Biochemist: The target is the large ribosomal subunit protein bL21 from Deinococcus geothermalis: MFAIIQSGGKQYRVQEGDVVRVETLKGEAGDKLELKPILVGGNDTLLGDEAARFTVNAEIVEHGLGKKIYIRKYKSGIQYRRRNGHRQPYTAIRITSIA

The starting nanobody, numbered sequentially along its chain, is: EVQLVESGGGLVQAGDSLRLSCTASGRTDGIKTMAWFRQAPGKEREFVSVILIEFGIGDYADSVRGRFSISADSAKNTVYLQMNSLKPEDTAVYYCAVIDPDLLLDMKKAKAVAHWGQGTQVTVSS

A model of the two together, with the target as the first chain:
């Protein structure tokens, strides 16, 4: 059994036991979350309001910063490189059940 | 702005197949759920099929389950509806739709549609 959840404008395919990095959420490590799936899959596939009969239970594991990326800029008529480090913030959640 | 262009409609005989296409253009960032609806003469628009584009997973109205298949090419922002074993009852204008990301629990209902295509006619003669 798996589910698809939407969080922060992104969709994630999840199963019980998964640790998933999502867009930042409020809360602390150990906090429990109840998420509504938009799809539940297995032998049957349920979407929309049929999937909403299920709950995706999760727990916040940590908040962190992802892999560092660099942004380049060019000025008109001169090739000018400006390296700005950026890491995407995330919240890691553990999927504890889908029921 | 999002523009949806349907193609592939036409006149066919019962038992024939057709494949509809819908390509999204314009501001397509964030388009993740697309659907087909249809409207027969004198009837309300009704749900036909929906797909989560990134995952290629979808669902169908009971009246078309087993005969229609939805698929997506996310690289081309295009969804397809393969319609097999067509019946006269399938005669309708078929509309491509983008589902509002805030209304995904209602993704099989017309009220959840953020953008409609102009529609393509499918006519199935007996």
């Amino acid at each position: 059994m798996f589910a698809i959840i939407q969080s922060g404008g992104k969709q994630y395919r999840v199963q019980e036991g998964d640790v998933v990095r999502v867009e930042t959420l409020k809360g602390e490590a150990g906090d429990k979350l109840e998420l509504k799936p938009i799809l539940v899959g297995g032998n049957d596939t349920l979407l929309g309001d049929e999937a909403a009969r299920f709950t995706v239970n999760a727990e916040i594991v940590e908040h962190g910063l992802g892999k560092k990326i660099y942004i380049r800029k060019y000025k008109s008529g001169i090739q000018y490189r400006r390296r700005n480090g950026h890491r995407q913030p995330y919240t890691a959640i553990r999927i504890t059940s889908i029921a | 702005e999002v523009q949806l262009v349907e193609s592939g409609g036409g006149l066919v005989q019962a038992g024939d197949s057709l494949r509809l296409s819908c390509t999204a253009s314009g501001r397509t960032d964030g388009i993740k759920t697309m659907a087909w609806f249809r409207q027969a003469p004198g009837k309300e628009r009704e749900f036909v099929s929906v797909i989560l584009i990134e995952f290629g997973i979808g669902d169908y109205a009971d009246s078309v389950r087993g005969r229609f298949s939805i698929s997506a090419d996310s690289a081309k922002n295009t969804v397809y509806l393969q319609m097999n074993s067509l019946k006269p009852e399938d005669t309708a204008v078929y509309y491509c739709a983008v589902i509002d990301p805030d209304l995904l629990l209602d993704m099989k209902k017309a009220k959840a549609v953020a953008h409609w295509g102009q529609g393509t006619q499918v006519t199935v003669s007996s």

Structural biologist: Every structure and binding outcome here is predicted by computation rather than measured.

Biochemist: What does K108E, in the nanobody's CDR3, do?

Structural biologist: It is expected to reduce affinity sharply. Lys108 rests against the target's Leu47 and forms a salt bridge with its Glu50. With glutamate there is no reliable binding pose, plausibly because attraction becomes repulsion. The starting sequence remains the working design.

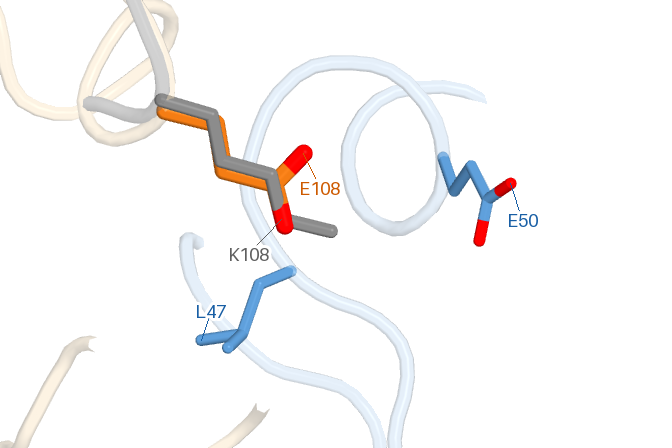
K108E is shown with the target's Leu47 and Glu50, with the old side chain in gray, the new one in orange and target residues in blue. These views use one predicted model apiece and draw its polar contacts as dashes; the text goes by what most predictions agree on, which may be fewer bonds.

Biochemist: What about G58N, in CDR2?

Structural biologist: A large reduction in affinity is expected. Gly58 grazes the target's Thr45 and Leu47, while asparagine only brushes Leu47. That small difference doesn't explain the result, but glycine stays.

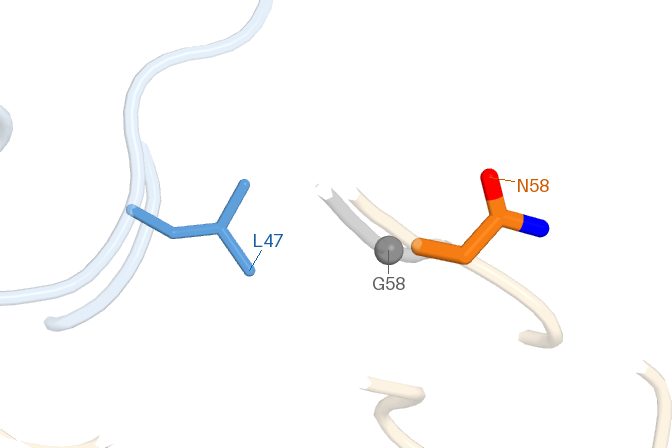
G58N is shown beside the target's Leu47.

Biochemist: And L52F in CDR2, together with L104W and M107I in CDR3?

Structural biologist: The combination is expected to enhance affinity, and becomes the working design. Phe52 keeps leucine's contacts with the target's Ile4, Ile38 and Leu39, and adds Leu47. Where Leu104 met the target's Gln6 and Ile38, Trp104 spreads across Lys36, Pro37, Ile38, Gly48 and Ala52. Ile107 retains methionine's contact with target Leu47 but gives up Gly48.

Elsewhere, the binder's Asp59 gains contact with target Thr45 and no longer sits near the like-charged Glu50, while the binder's Leu105 loses a backbone hydrogen bond to target Asp49. Broader nonpolar packing may help, though no mutation can be credited alone.

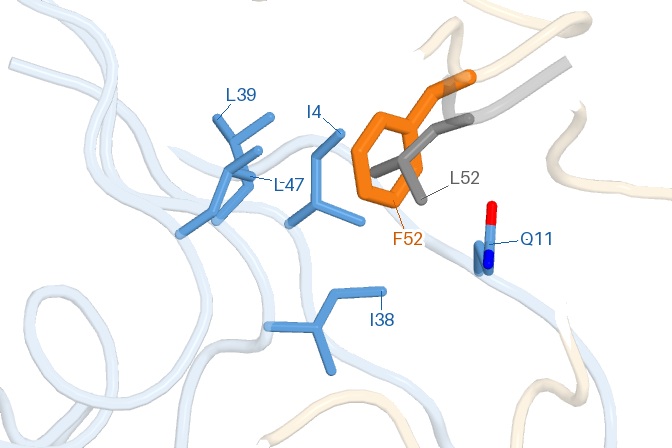
L52F is shown with the target's Ile4, Gln11, Ile38, Leu39 and Leu47.

Biochemist: How does F55T, in CDR2, fare?

Structural biologist: This design is expected to reduce affinity greatly, so it is set aside. Phe55 lies against the target's Ile4, Gln11, Tyr12 and Arg13; with threonine, the complex can't be modelled with confidence. Either the smaller size or the hydroxyl could be responsible.

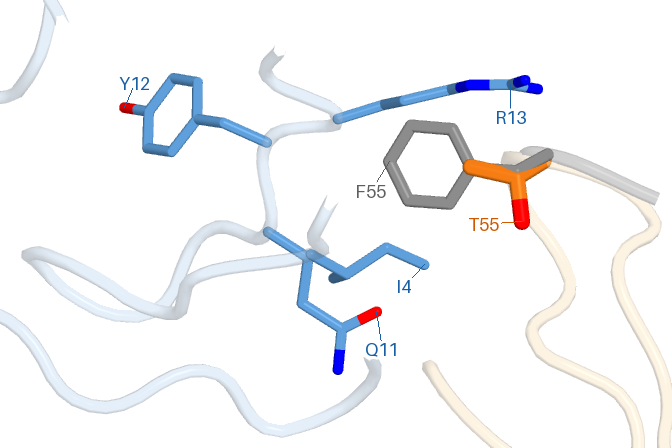
F55T is shown with the target's Ile4, Gln11, Tyr12 and Arg13.

Biochemist: What happens with F52V and G58M in CDR2, plus P101V in CDR3?

Structural biologist: Together they are expected to reduce affinity substantially, and none is kept. Beforehand, Phe52 covers the target's nonpolar patch around Ile38, Gly58 skims target Thr45, and the backbone of Pro101 hydrogen-bonds to target Gln6. Afterward, no dependable pose emerges. Lost packing, crowding or a looser loop could each contribute, and this design can't separate them.

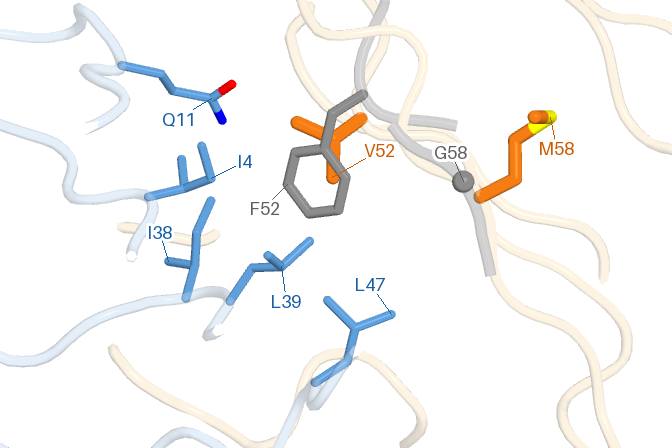
F52V and G58M are shown with the target's Ile4, Gln11, Ile38, Leu39 and Leu47.

Biochemist: And F55Q?

Structural biologist: Here the expected reduction in affinity is large. Glutamine keeps the contact with target Ile4 but loses those that phenylalanine makes with Gln11, Tyr12 and Arg13. A flexible, polar side chain seems poorly suited to this surface, and the working design is unchanged.

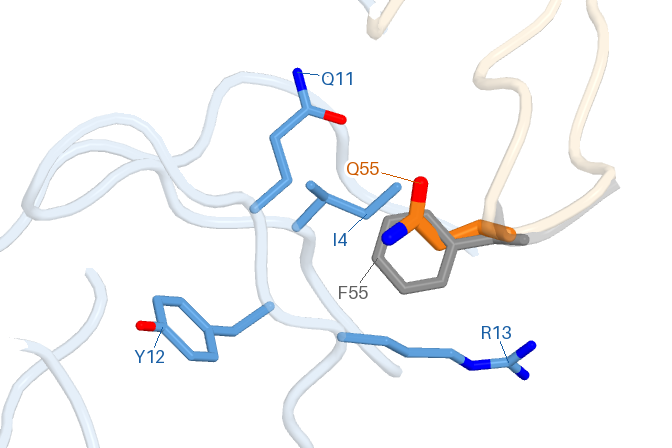
F55Q is shown with the target's Ile4, Gln11, Tyr12 and Arg13.

Biochemist: What does F55V do?

Structural biologist: It is expected to enhance affinity, and joins the working design. Though smaller, valine reaches the same target residues as phenylalanine: Ile4, Gln11, Tyr12 and Arg13. The binder's Lys32 trades packing against target Gln11 for a backbone hydrogen bond to it, and the binder's Thr33 also bonds to Gln11. Phe47, in the nanobody framework, now meets the target's Leu47.

Valine and threonine are nearly the same shape, which suggests that threonine's problem is polarity rather than size.

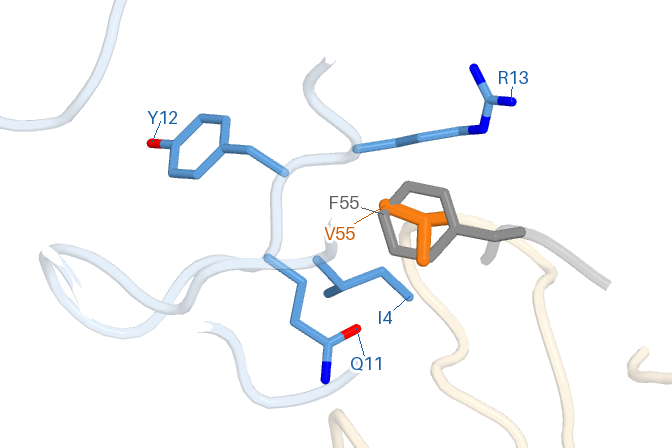
F55V is shown with the target's Ile4, Gln11, Tyr12 and Arg13.

Biochemist: What about K32Y, in CDR1?

Structural biologist: The mutation is expected to reduce affinity markedly, so lysine stays. Tyrosine touches the target's Gly9 and hydrogen-bonds to its backbone, but position 32 loses its backbone bond to target Gln11. The binder's Glu54 loses one to Gln11 too, and its Phe47 and Val50 leave target Leu47. The ring may gain its local contact by shifting the wider interface.

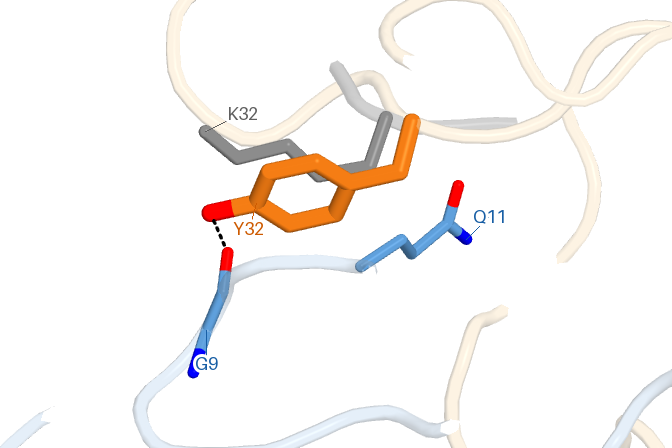
K32Y is shown with the target's Gly9 and Gln11.

Biochemist: How does W104N, in CDR3, compare?

Structural biologist: A steep reduction in affinity is expected, and tryptophan is retained. Its broad ring system covers the target's Lys36, Pro37, Ile38, Gly48 and Ala52, whereas the asparagine design has no trustworthy pose. A small amide probably can't replace that much nonpolar surface.

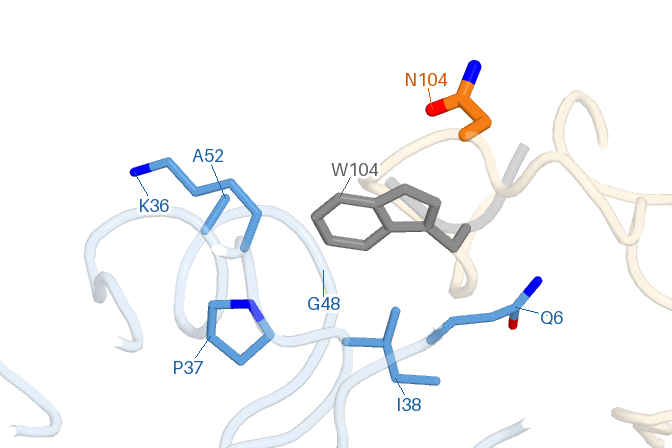
W104N is shown with the target's Gln6, Lys36, Pro37, Ile38, Gly48 and Ala52.

Biochemist: And F52H, in CDR2?

Structural biologist: Histidine is expected to reduce affinity greatly and isn't carried forward. In the working design, Phe52 contacts the target's Ile4, Gln11, Ile38, Leu39 and Leu47; with histidine, the binder's placement becomes uncertain. The ring is still aromatic, but its nitrogens are probably costly to bury among mostly hydrocarbon side chains.

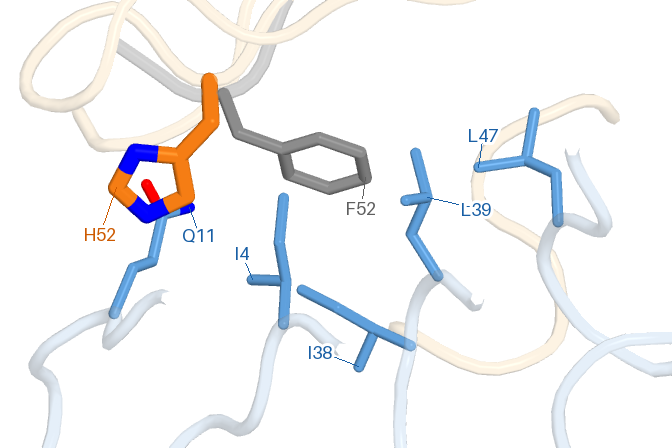
F52H, laid onto the earlier design's pose, is shown with the target's Ile4, Gln11, Ile38, Leu39 and Leu47.

Biochemist: What comes of V55Y?

Structural biologist: It is expected to reduce affinity by a wide margin, so valine stays. Tyrosine keeps valine's contacts with the target's Ile4, Tyr12 and Arg13, and hydrogen-bonds to the backbone of Gln11 and Arg13. However, the binder's Lys32 reverts from bonding with Gln11 to simply resting against it, and its Phe47 and Val50 lose target Leu47. Since phenylalanine is tolerated, the hydroxyl may be a liability on top of the bulk.

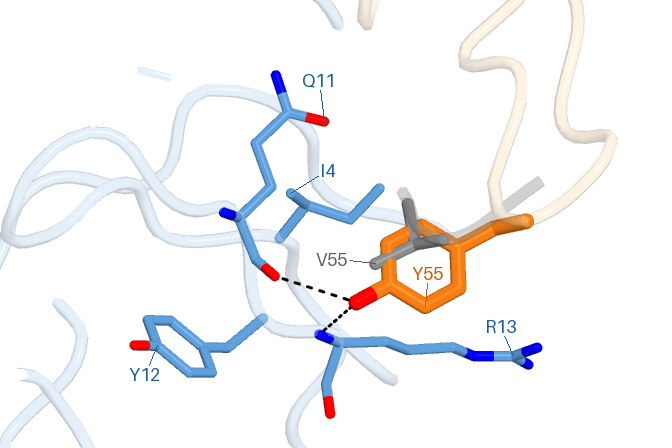
V55Y is shown with the target's Ile4, Gln11, Tyr12 and Arg13.

Biochemist: What about E54D, next door in CDR2?

Structural biologist: That is expected to enhance affinity, and it enters the working design. Like glutamate, aspartate bonds to target Gln11 through its own backbone and also bonds to Gln11's backbone. In addition, it now nestles against that residue. The charge is unchanged, so the shorter side chain may simply fit more snugly.

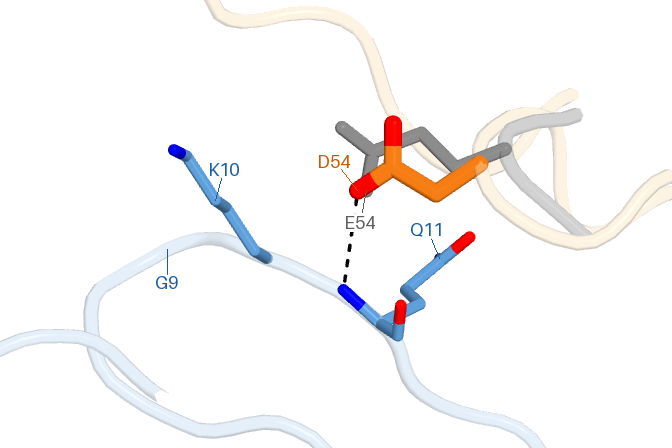
E54D is shown with the target's Gly9, Lys10 and Gln11.

Biochemist: How does T33P, in CDR1, fare?

Structural biologist: The expected effect is a large reduction in affinity, and threonine is kept. Thr33 hydrogen-bonds to target Gln11, which proline only grazes. The binder's Lys32 and Asp54 lose their backbone bonds to Gln11, and its Val50 leaves target Leu47. Proline has no hydroxyl or backbone NH and constrains the chain, so it likely disturbs the surrounding network.

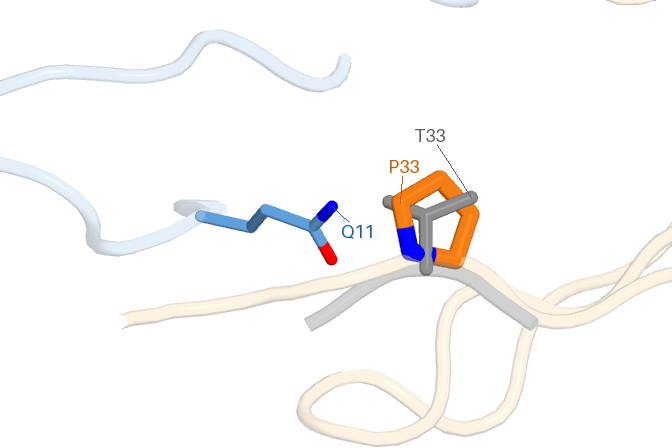
T33P is shown beside the target's Gln11.

Biochemist: What does F52Q do?

Structural biologist: Glutamine is expected to reduce affinity severely, so Phe52 remains. In place of the ring's contacts with the target's Ile4, Gln11, Ile38, Leu39 and Leu47, there is no convincing bound arrangement. As with histidine, the likely cause is a polar group facing a greasy patch.

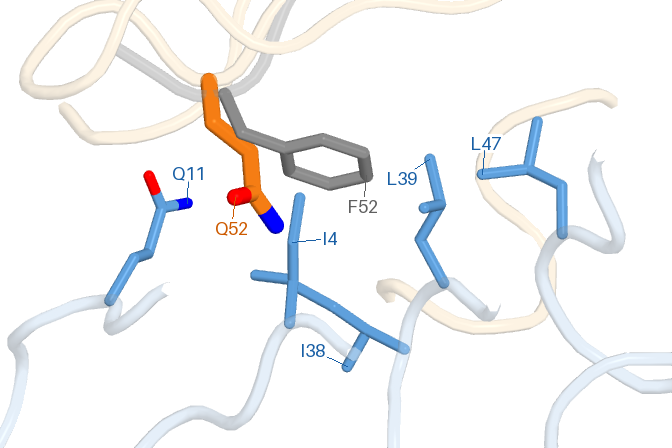
F52Q, laid onto the earlier design's pose, is shown with the target's Ile4, Gln11, Ile38, Leu39 and Leu47.

Biochemist: And I107G, in CDR3?

Structural biologist: Affinity is expected to be much reduced, and the mutation is dropped. Ile107 leans on target Leu47, and the glycine design can't be placed reliably. Glycine removes that side-chain contact and may also make the loop too flexible.

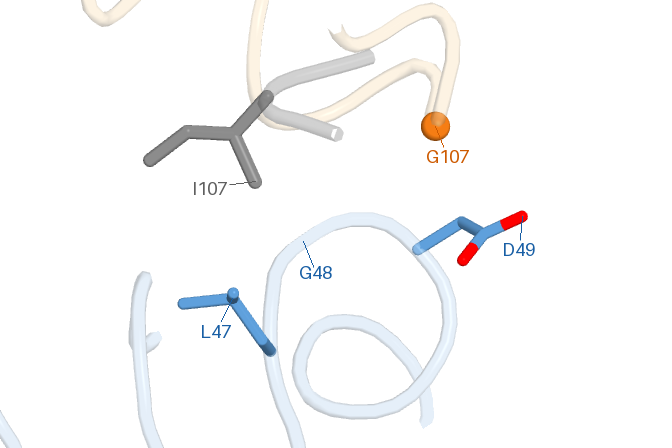
I107G, laid onto the earlier design's pose, is shown with the target's Leu47, Gly48 and Asp49.

Biochemist: What about L105D, also in CDR3?

Structural biologist: It is expected to reduce affinity strongly, so leucine stays. In the working design, Leu105 again has its backbone hydrogen bond to target Asp49 and also lies against it. Aspartate keeps the bond but loses the packing. The binder's Trp104 loses target Gly48, although its Asp59 gains target Leu47. Placing a negative charge near Asp49 is a plausible cause.

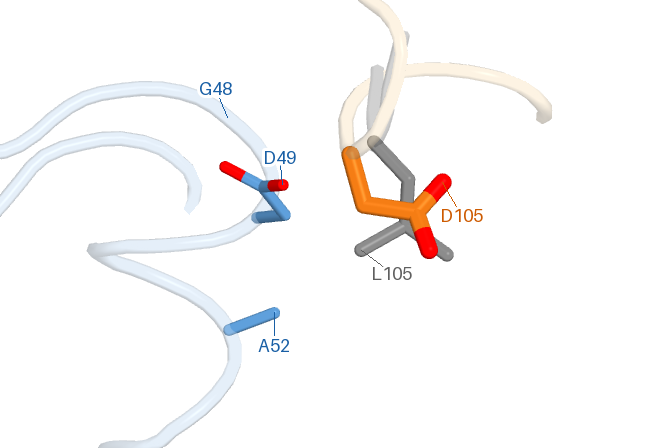
L105D is shown with the target's Gly48, Asp49 and Ala52.

Biochemist: Which design is best overall?

Structural biologist: The one carrying L52F, E54D, F55V, L104W and M107I. Its interface is confidently modelled, and it is expected to enhance affinity greatly over the start: EVQLVESGGGLVQAGDSLRLSCTASGRTDGIKTMAWFRQAPGKEREFVSVIFIDVGIGDYADSVRGRFSISADSAKNTVYLQMNSLKPEDTAVYYCAVIDPDLWLDIKKAKAVAHWGQGTQVTVSS

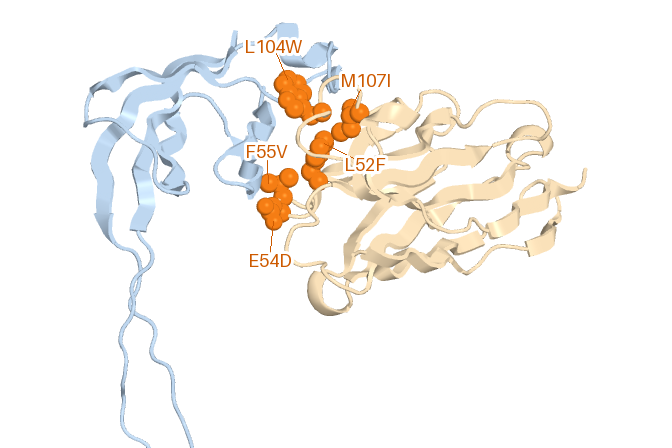
The final complex is shown with the target in pale blue, the binder in pale orange and the side chains that differ from the start as orange spheres.

Biochemist: So what does this target want from a binder?

Structural biologist: The predictions favor nonpolar cover for the target's Ile4, Ile38, Leu39 and Leu47. On the binder, that means phenylalanine at 52, a compact valine at 55, a broad tryptophan at 104 and a hydrophobic side chain such as isoleucine at 107. They also favor hydrogen bonds to target Gln11 from the binder's Lys32, Thr33, Ile53 backbone and Asp54. Near the target's acidic Asp49 and Glu50, they prefer leucine at binder position 105 and lysine at 108.

They disfavor polar side chains at binder positions 52, 55 and 104, negative charge at 105 or 108, glycine at 107 and asparagine in place of Gly58. Tyrosine at 32 and proline at 33 are also best avoided, since both disrupt the modelled bonds to target Gln11.